Reading the interface between a nanobody and a polymer-forming protein

The starting design is a 122-residue nanobody that lies against strands and loops of its target, a polymer-forming protein from Celeribacter, using its framework as well as its three binding loops, the CDRs. All structures here are computed, so every effect on binding is a prediction rather than a measurement.

Target: MINLRRVMDEDRVFSESGSYDGLIARDAVVQEGVELRLQGVVGGNLVVKRGALVYLDATVGGAIRNEGGRILPVRVLEAPFLESA

Starting nanobody: QVQLQESGGGLVQAGGSLRLSCAVSGSSFSDYRFGWYRQAPGKQREFVASILSDGSTYYRDSVKGRFTISRDNAKNTVYLQMNSLKPEDTAVYYCNANRFDPYGDYYNEVYWGQGTQVTVSS

Modelled complex:
Amino acid sequence: MINLRRVMDEDRVFSESGSYDGLIARDAVVQEGVELRLQGVVGGNLVVKRGALVYLDATVGGAIRNEGGRILPVRVLEAPFLESA
Amino acid sequence: QVQLQESGGGLVQAGGSLRLSCAVSGSSFSDYRFGWYRQAPGKQREFVASILSDGSTYYRDSVKGRFTISRDNAKNTVYLQMNSLKPEDTAVYYCNANRFDPYGDYYNEVYWGQGTQVTVSS
């Protein structure tokens, strides 16, 4: 059985708010004003546009480029400040 | 600041198992997210598995149920248990560490190991 999802998940552009938990094999772009909880993997760069809000729980293999949005760690949503060590 | 050294690769028959290790030196092991990536000849490096600081795990679909990523904070080591290996799993496997610093605004530290070869014969 061939896994067709690997072919479909190259670059991803998020134009609607919501959640994503999956594999993005290359770059991910979060469009202006989009609020996204991002889990799973971004194999390449994560680009966050003006006014976007990303709760980042994904592994990002490349650069994180914030172009006027906000990026918050997953700890803000799931665990209190004291969770680290 | 963080150095990664993979080990445990080798030659194995299809259906066999291997356990990769990634020894992590440097500061603050518990703050980092870790992942395993692989690269076959002539192909782009691809994601395999990741583990967050809270222990949450993520896998590409083709390895789900066969591979298990884990971390041992006492030994500063990340593991990849690979079961039911297939020839298509043949690749150089790389350990990755990353940390997003919310106080640094948009800062993502990324470190890579040197890789360890996994060869699965039919």

Numbering is sequential along each chain, and residues belong to the nanobody unless marked as the target's. In CDR1, Arg33 rests on target Asp57 and hydrogen-bonds to the backbone of target Ala58. In CDR2, Tyr58 lies against target Asp21 and Gly40. Framework Phe47 covers target Leu23 and Val41, while Asp61 forms a salt bridge with target Arg5. CDR3 adds nonpolar contact through Phe100 and Pro102, and hydrogen bonds through Asn108. Each variant is compared with the parent sequence, the best design so far, and its swaps carry forward only if it improves on that parent.

The first variant swaps Val110 to Phe in CDR3, where valine grazes target Val60, Gly61 and Gly62. The result is a predicted loss. No reliable bound arrangement emerges, though a large ring may be hard to fit against this stretch.

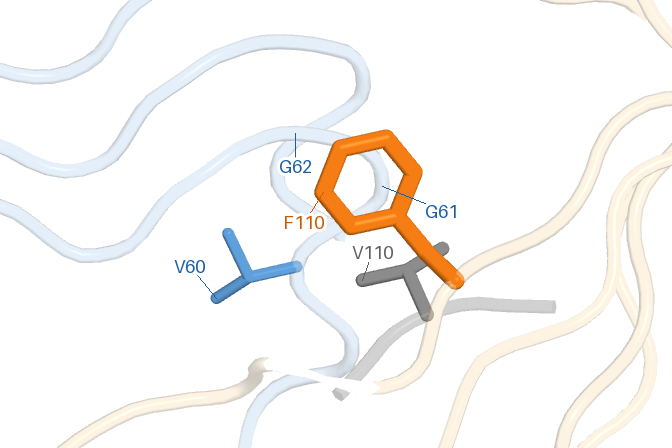
Val110 to Phe beside target Val60, Gly61 and Gly62, with the old side chain gray, the new one orange and target residues blue. These views use one predicted model apiece and draw its polar contacts as dashes; a bond that most other predictions lack is treated as absent in the text.

Tyr58 to Met replaces the ring lying on target Asp21 and Gly40. This swap is predicted to weaken binding. Methionine's contacts are uncertain, but a flexible chain may be a poor substitute for a flat, rigid surface.

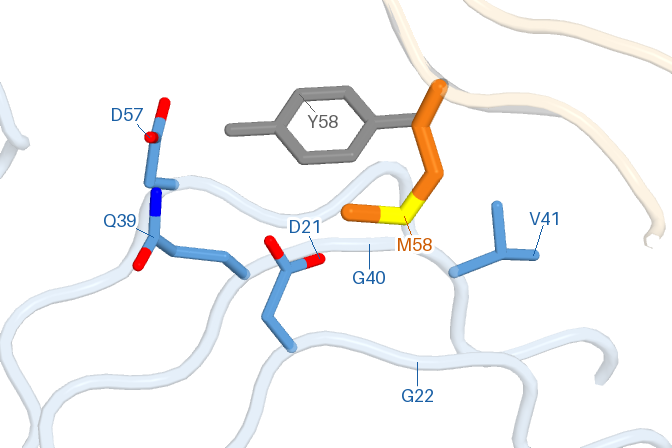
Tyr58 to Met, overlaid on the parent's pose, near target Asp21, Gly40 and Val41.

Tyr106 to Met changes a CDR3 residue with no consistent target contact. Predicted binding is essentially unchanged, and tyrosine stays. Methionine only brushes target Ile64, Asn66 and Ile71, probably too lightly to matter.

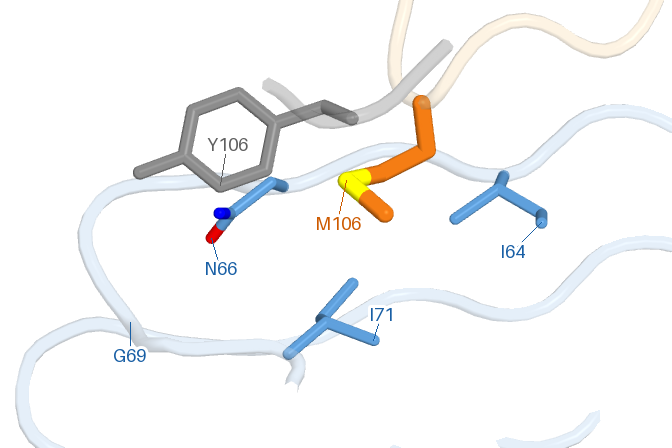
Tyr106 to Met near target Ile64, Asn66 and Ile71.

The next variant pairs Asp54 to Ser with Asn108 to Lys. Asp54, in CDR2, has no lasting contact, whereas Asn108 bonds to the backbone of target Val60 and Gly62 and touches target Ile64. The pair underperforms in silico and cannot be placed reliably. Losing asparagine's hydrogen bonds is a plausible cause, but the two effects cannot be separated.

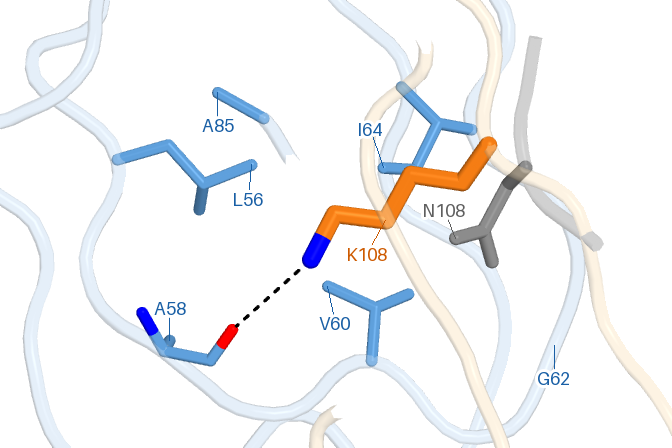
Asn108 to Lys near target Val60, Gly62 and Ile64.

Arg33 to Met comes with Val110 to Tyr. The arginine engages target Asp57 and Ala58, and the valine skims target Val60 through Gly62. This variant is expected to be a weaker binder. Its pose is unresolved, and lost polar contact, added bulk or both could be responsible.

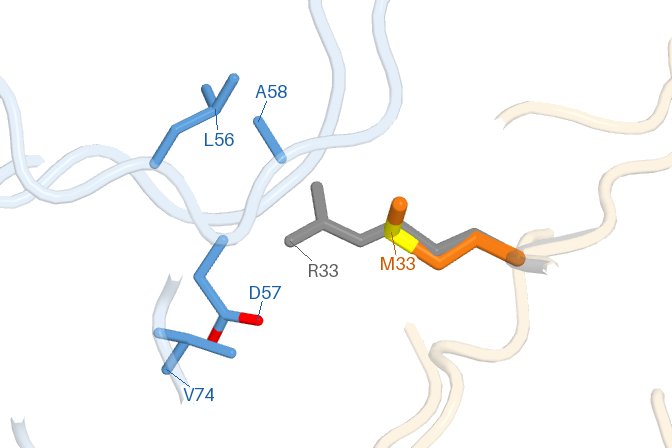
Arg33 to Met, overlaid on the parent's pose, near target Leu56, Asp57 and Ala58.

Tyr58 to Thr and Phe100 to Asp replace two rings, the first on target Asp21 and Gly40, the second on target Leu56, Ile64, Ile71 and Pro73. Predicted binding is reduced, with no dependable model of the complex. Burying a charge in that nonpolar patch would probably be costly, although the threonine may contribute too.

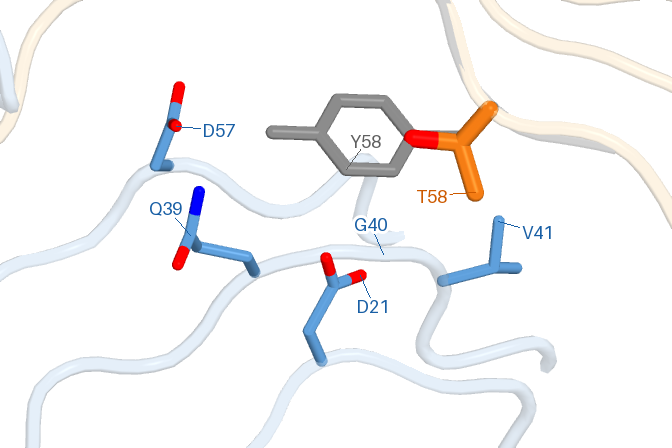
Tyr58 to Thr, overlaid on the parent's pose, near target Asp21, Gly40 and Val41.

Tyr58 to Asn puts a small amide where the ring meets target Asp21 and Gly40. A predicted loss follows. The new contacts cannot be read, but the outcome suggests that hydrogen-bonding ability alone does not replace tyrosine's broad face.

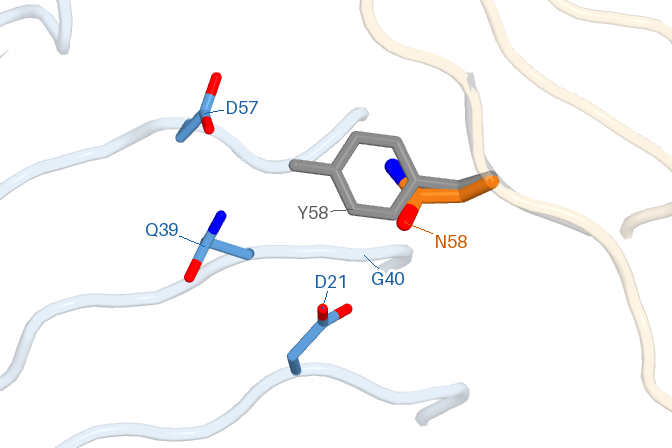
Tyr58 to Asn, overlaid on the parent's pose, near target Asp21, Gln39 and Gly40.

Another variant combines Tyr58 to Ala with Tyr106 to Arg. Of these tyrosines, only Tyr58 has steady partners, target Asp21 and Gly40. The combination is predicted to weaken binding and leaves the binding geometry uncertain. Removing the ring at 58 could explain this, though an effect of the arginine cannot be excluded.

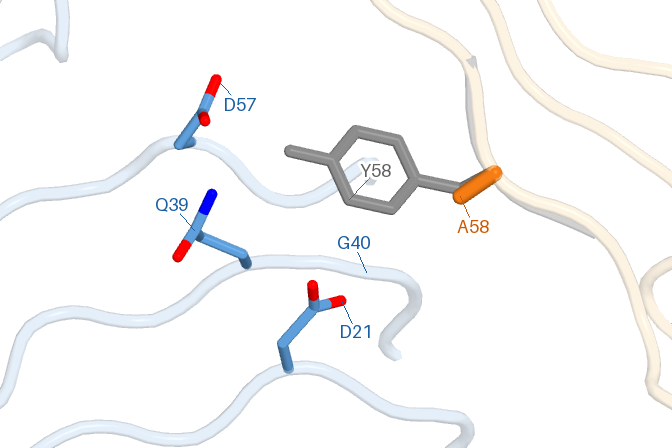
Tyr58 to Ala, overlaid on the parent's pose, near target Asp21, Gln39 and Gly40.

Val110 to Asn makes the side chain that grazes target Val60, Gly61 and Gly62 polar. It brings a large predicted gain, and this variant becomes the parent sequence. Asn110 hydrogen-bonds to the backbone of each of those residues and sits against target Gly61. Elsewhere, Asn98 gains a bond to the backbone of target Val60, and Tyr103 meets target Pro73. Glycines leave the backbone accessible, and a compact amide that both donates and accepts hydrogen bonds likely suits it well.

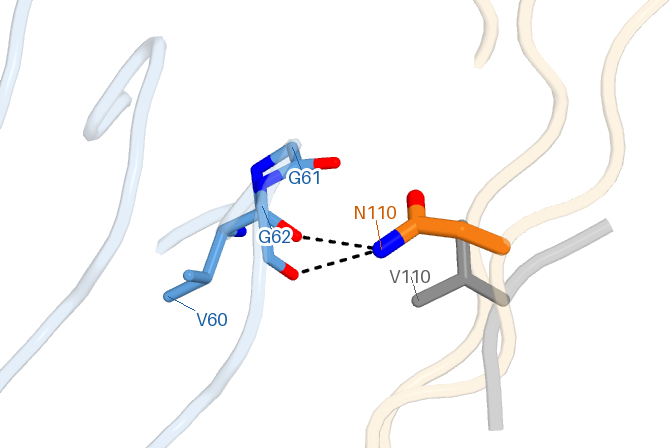
Val110 to Asn beside target Val60, Gly61 and Gly62.

Asn110 to His exchanges that amide, bonded to target Val60 through Gly62, for a polar ring. Predicted binding is sharply reduced. Histidine still touches target Gly61 but bonds only to target Val60, while Asn98 loses its backbone bond and Pro102 leaves target Pro73. The site appears to need a particular geometry as well as polarity.

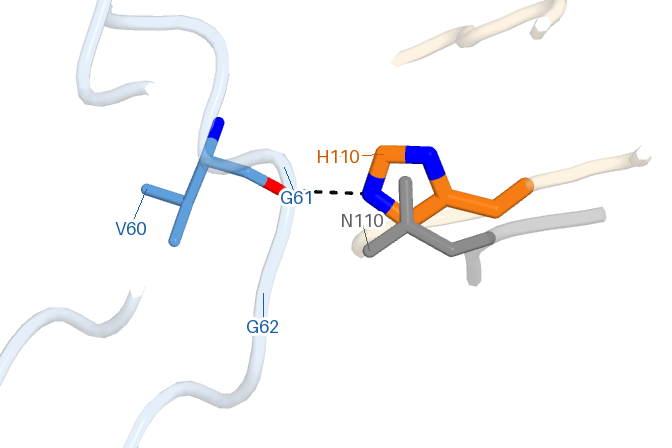
Asn110 to His beside target Val60, Gly61 and Gly62.

Asn108 to Gly removes a side chain that bonds to the backbone of target Val60 and Gly62 and leans on target Val60 and Ile64. The variant underperforms in silico. Glycine holds no steady contact, Phe100 leaves target Ile64, and Pro102 and Tyr103 leave target Pro73. Asn108 therefore seems to help position the surrounding loop.

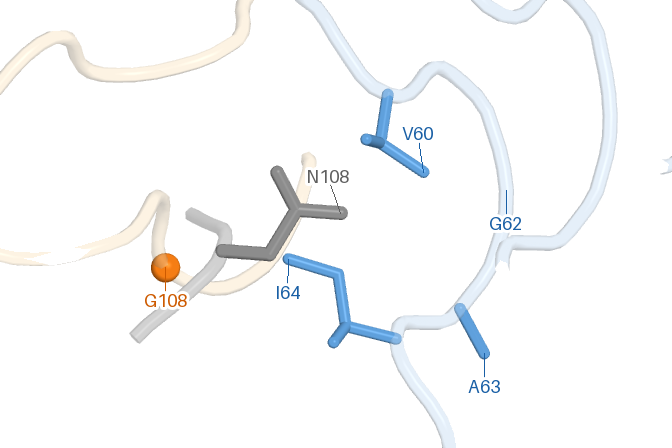
Asn108 to Gly near target Val60, Gly62 and Ile64.

Tyr58 to Trp is paired with Tyr103 to His. In this parent, Tyr58 contacts target Arg5, Gly22, Gly40 and Val41 and hydrogen-bonds to target Asp21, while Tyr103 touches target Pro73. Predicted binding is about the same, so neither swap is kept. Trp58 covers target Arg5, Gly22, Leu23 and Val41, His103 finds no stable partner, and Phe100 loses target Leu56 and Ile64. Another aromatic seems acceptable at 58, though opposing effects could be cancelling.

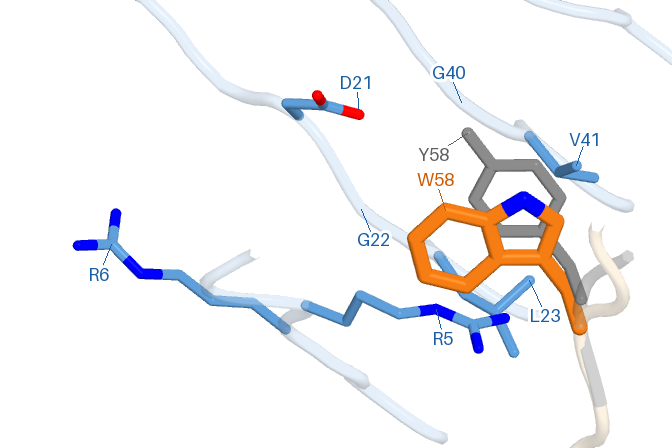
Tyr58 to Trp among target Arg5, Gly22, Leu23 and Val41.

Ser50 to Thr adds a methyl group to a CDR2 residue just within reach of target Val41. The outcome is a predicted loss. Threonine makes fuller contact with that valine, but Phe100 loses target Ile64 and Tyr103 loses target Pro73. The extra bulk may shift the nanobody at CDR3's expense.

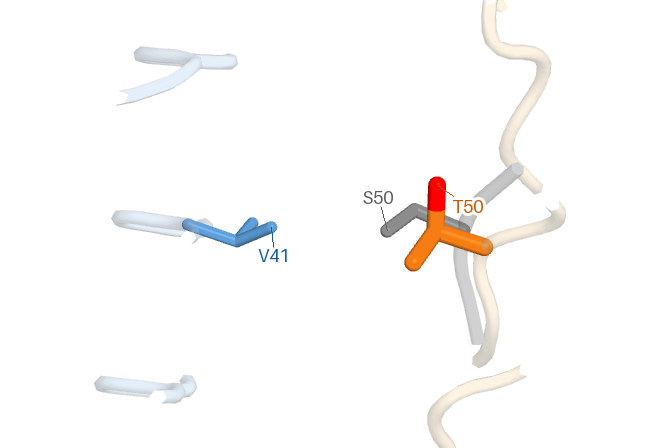
Ser50 to Thr beside target Val41.

Tyr58 to Lys places a positive charge where the ring meets target Arg5, Asp21, Gly22, Gly40 and Val41. The variant is expected to be a much weaker binder and yields no trustworthy pose. Lysine lacks the flat face and may also be repelled by target Arg5, despite the nearby aspartate.

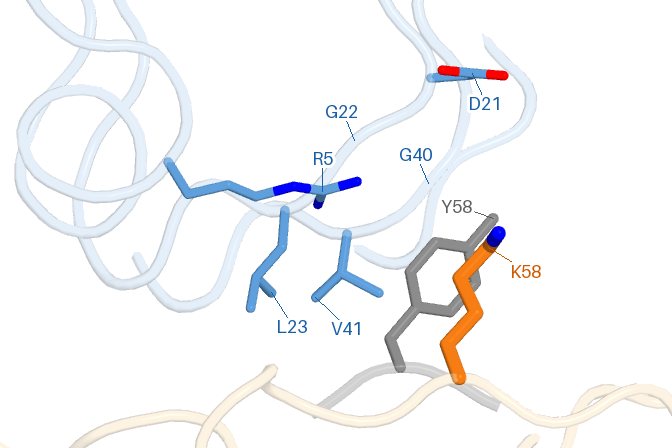
Tyr58 to Lys near target Arg5, Asp21, Gly40 and Val41.

Tyr58 to Phe comes with Phe100 to Leu. The tyrosine has the same partners, including its hydrogen bond to target Asp21, and Phe100 rests on target Leu56 and Ile64. Predicted binding is improved, and both swaps enter the parent sequence. Phe58 gives up the hydrogen bond, keeps the ring's other contacts and adds target Leu23, while Leu100 lies against target Asp57 and Ala58. Framework Tyr37 gains target Gly61, but Arg33 and Asn98 lose their backbone bonds and Pro102 leaves target Pro73. A better nonpolar fit may outweigh these losses, though neither swap can be credited alone.

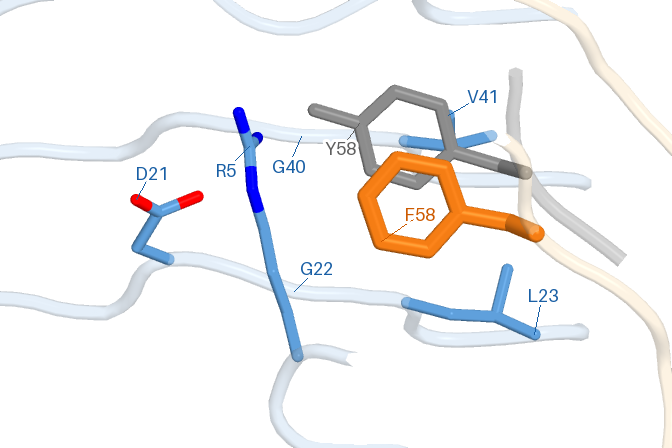
Tyr58 to Phe among target Arg5, Asp21, Gly22, Leu23, Gly40 and Val41.

Pro102 to Phe alters a CDR3 residue whose backbone now hydrogen-bonds to target Arg75. The swap is predicted to strengthen binding and is carried forward. Phe102 spreads over target Ile71, Leu72 and Pro73. Arg33 and Asn98 regain their backbone bonds and Arg33 reaches target Thr59, while Tyr37, Leu100 and Asn108 give up some packing. The ring probably buries more of this nonpolar strand, and removing proline may also let the loop settle.

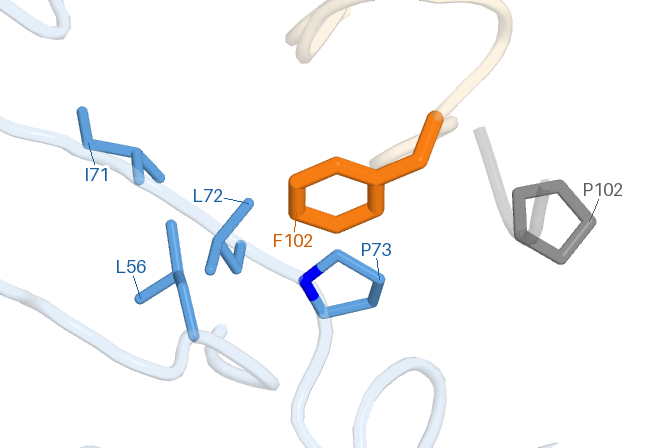
Pro102 to Phe, with the earlier nanobody overlaid on the new pose, near target Ile71, Leu72 and Pro73.

Asp105 to Gly removes a CDR3 charge that has no regular partner on the target. Predicted binding is effectively unchanged, so the parent stands. Glycine makes no steady contact either, suggesting that this position contributes little to the interface.

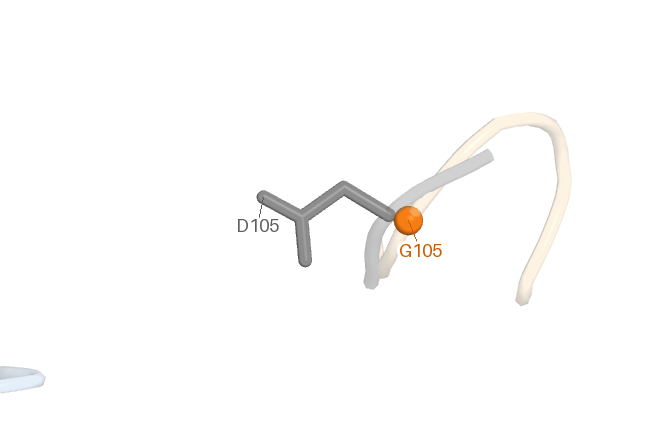
Asp105 to Gly, with no target residue close enough to draw.

Asn98 to Gln lengthens a CDR3 side chain that touches target Thr59 and bonds to the backbone of target Val60. This variant underperforms in silico. Glutamine keeps both interactions and adds packing on target Val60. However, Arg33 moves its backbone bond from target Ala58 to target Asp57, Tyr37 trades its bond to target Gly43 for contact with target Gly61, and Phe47 loses target Ala25. The longer chain seems to preserve its own bond by displacing other parts of the interface.

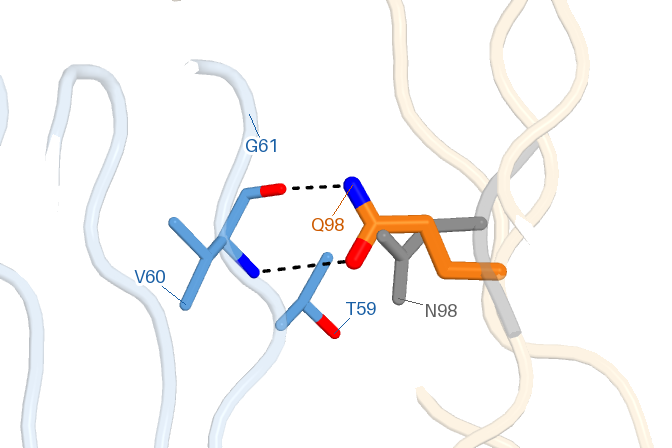
Asn98 to Gln beside target Thr59, Val60 and Gly61.

The best design carries Tyr58 to Phe, Phe100 to Leu, Pro102 to Phe and Val110 to Asn, and is expected to be a much stronger binder than the starting nanobody.

Final nanobody: QVQLQESGGGLVQAGGSLRLSCAVSGSSFSDYRFGWYRQAPGKQREFVASILSDGSTFYRDSVKGRFTISRDNAKNTVYLQMNSLKPEDTAVYYCNANRLDFYGDYYNENYWGQGTQVTVSS

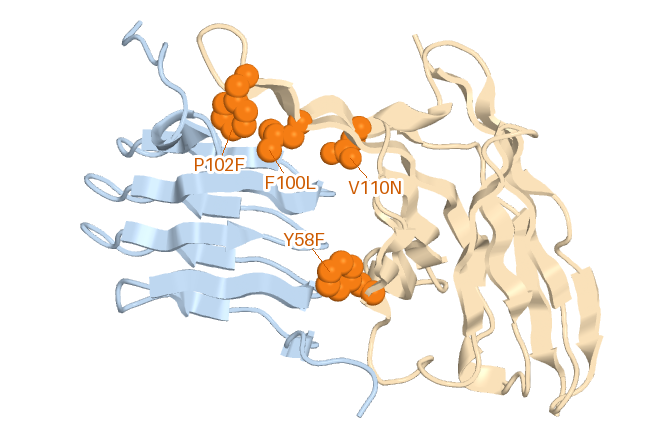
The whole final complex, with the target pale blue, the nanobody pale orange and side chains that differ from the start as orange spheres.

The predictions favor a binder that meets the backbone of target Val60 through Gly62 with short amides. Asn110 gives the clearest predicted gain, supported by Asn98 and Asn108. They also favor nonpolar cover around this polar center: an aromatic ring at 58 over target Gly22, Leu23, Gly40 and Val41, and phenylalanine at 102 over target Ile71 through Pro73. Leu100 ends up against target Leu56, although its benefit is seen only together with Phe58. Arg33, which forms a salt bridge with target Asp57, and framework Tyr37 and Phe47 also support the modelled interface, but none is varied alone.

The predictions disfavor nonaromatic residues at 58, especially lysine, as well as rings at 110, glycine at 108, and even one extra carbon at 50 or 98. Those small additions show why a new local contact should be weighed against what it disturbs elsewhere.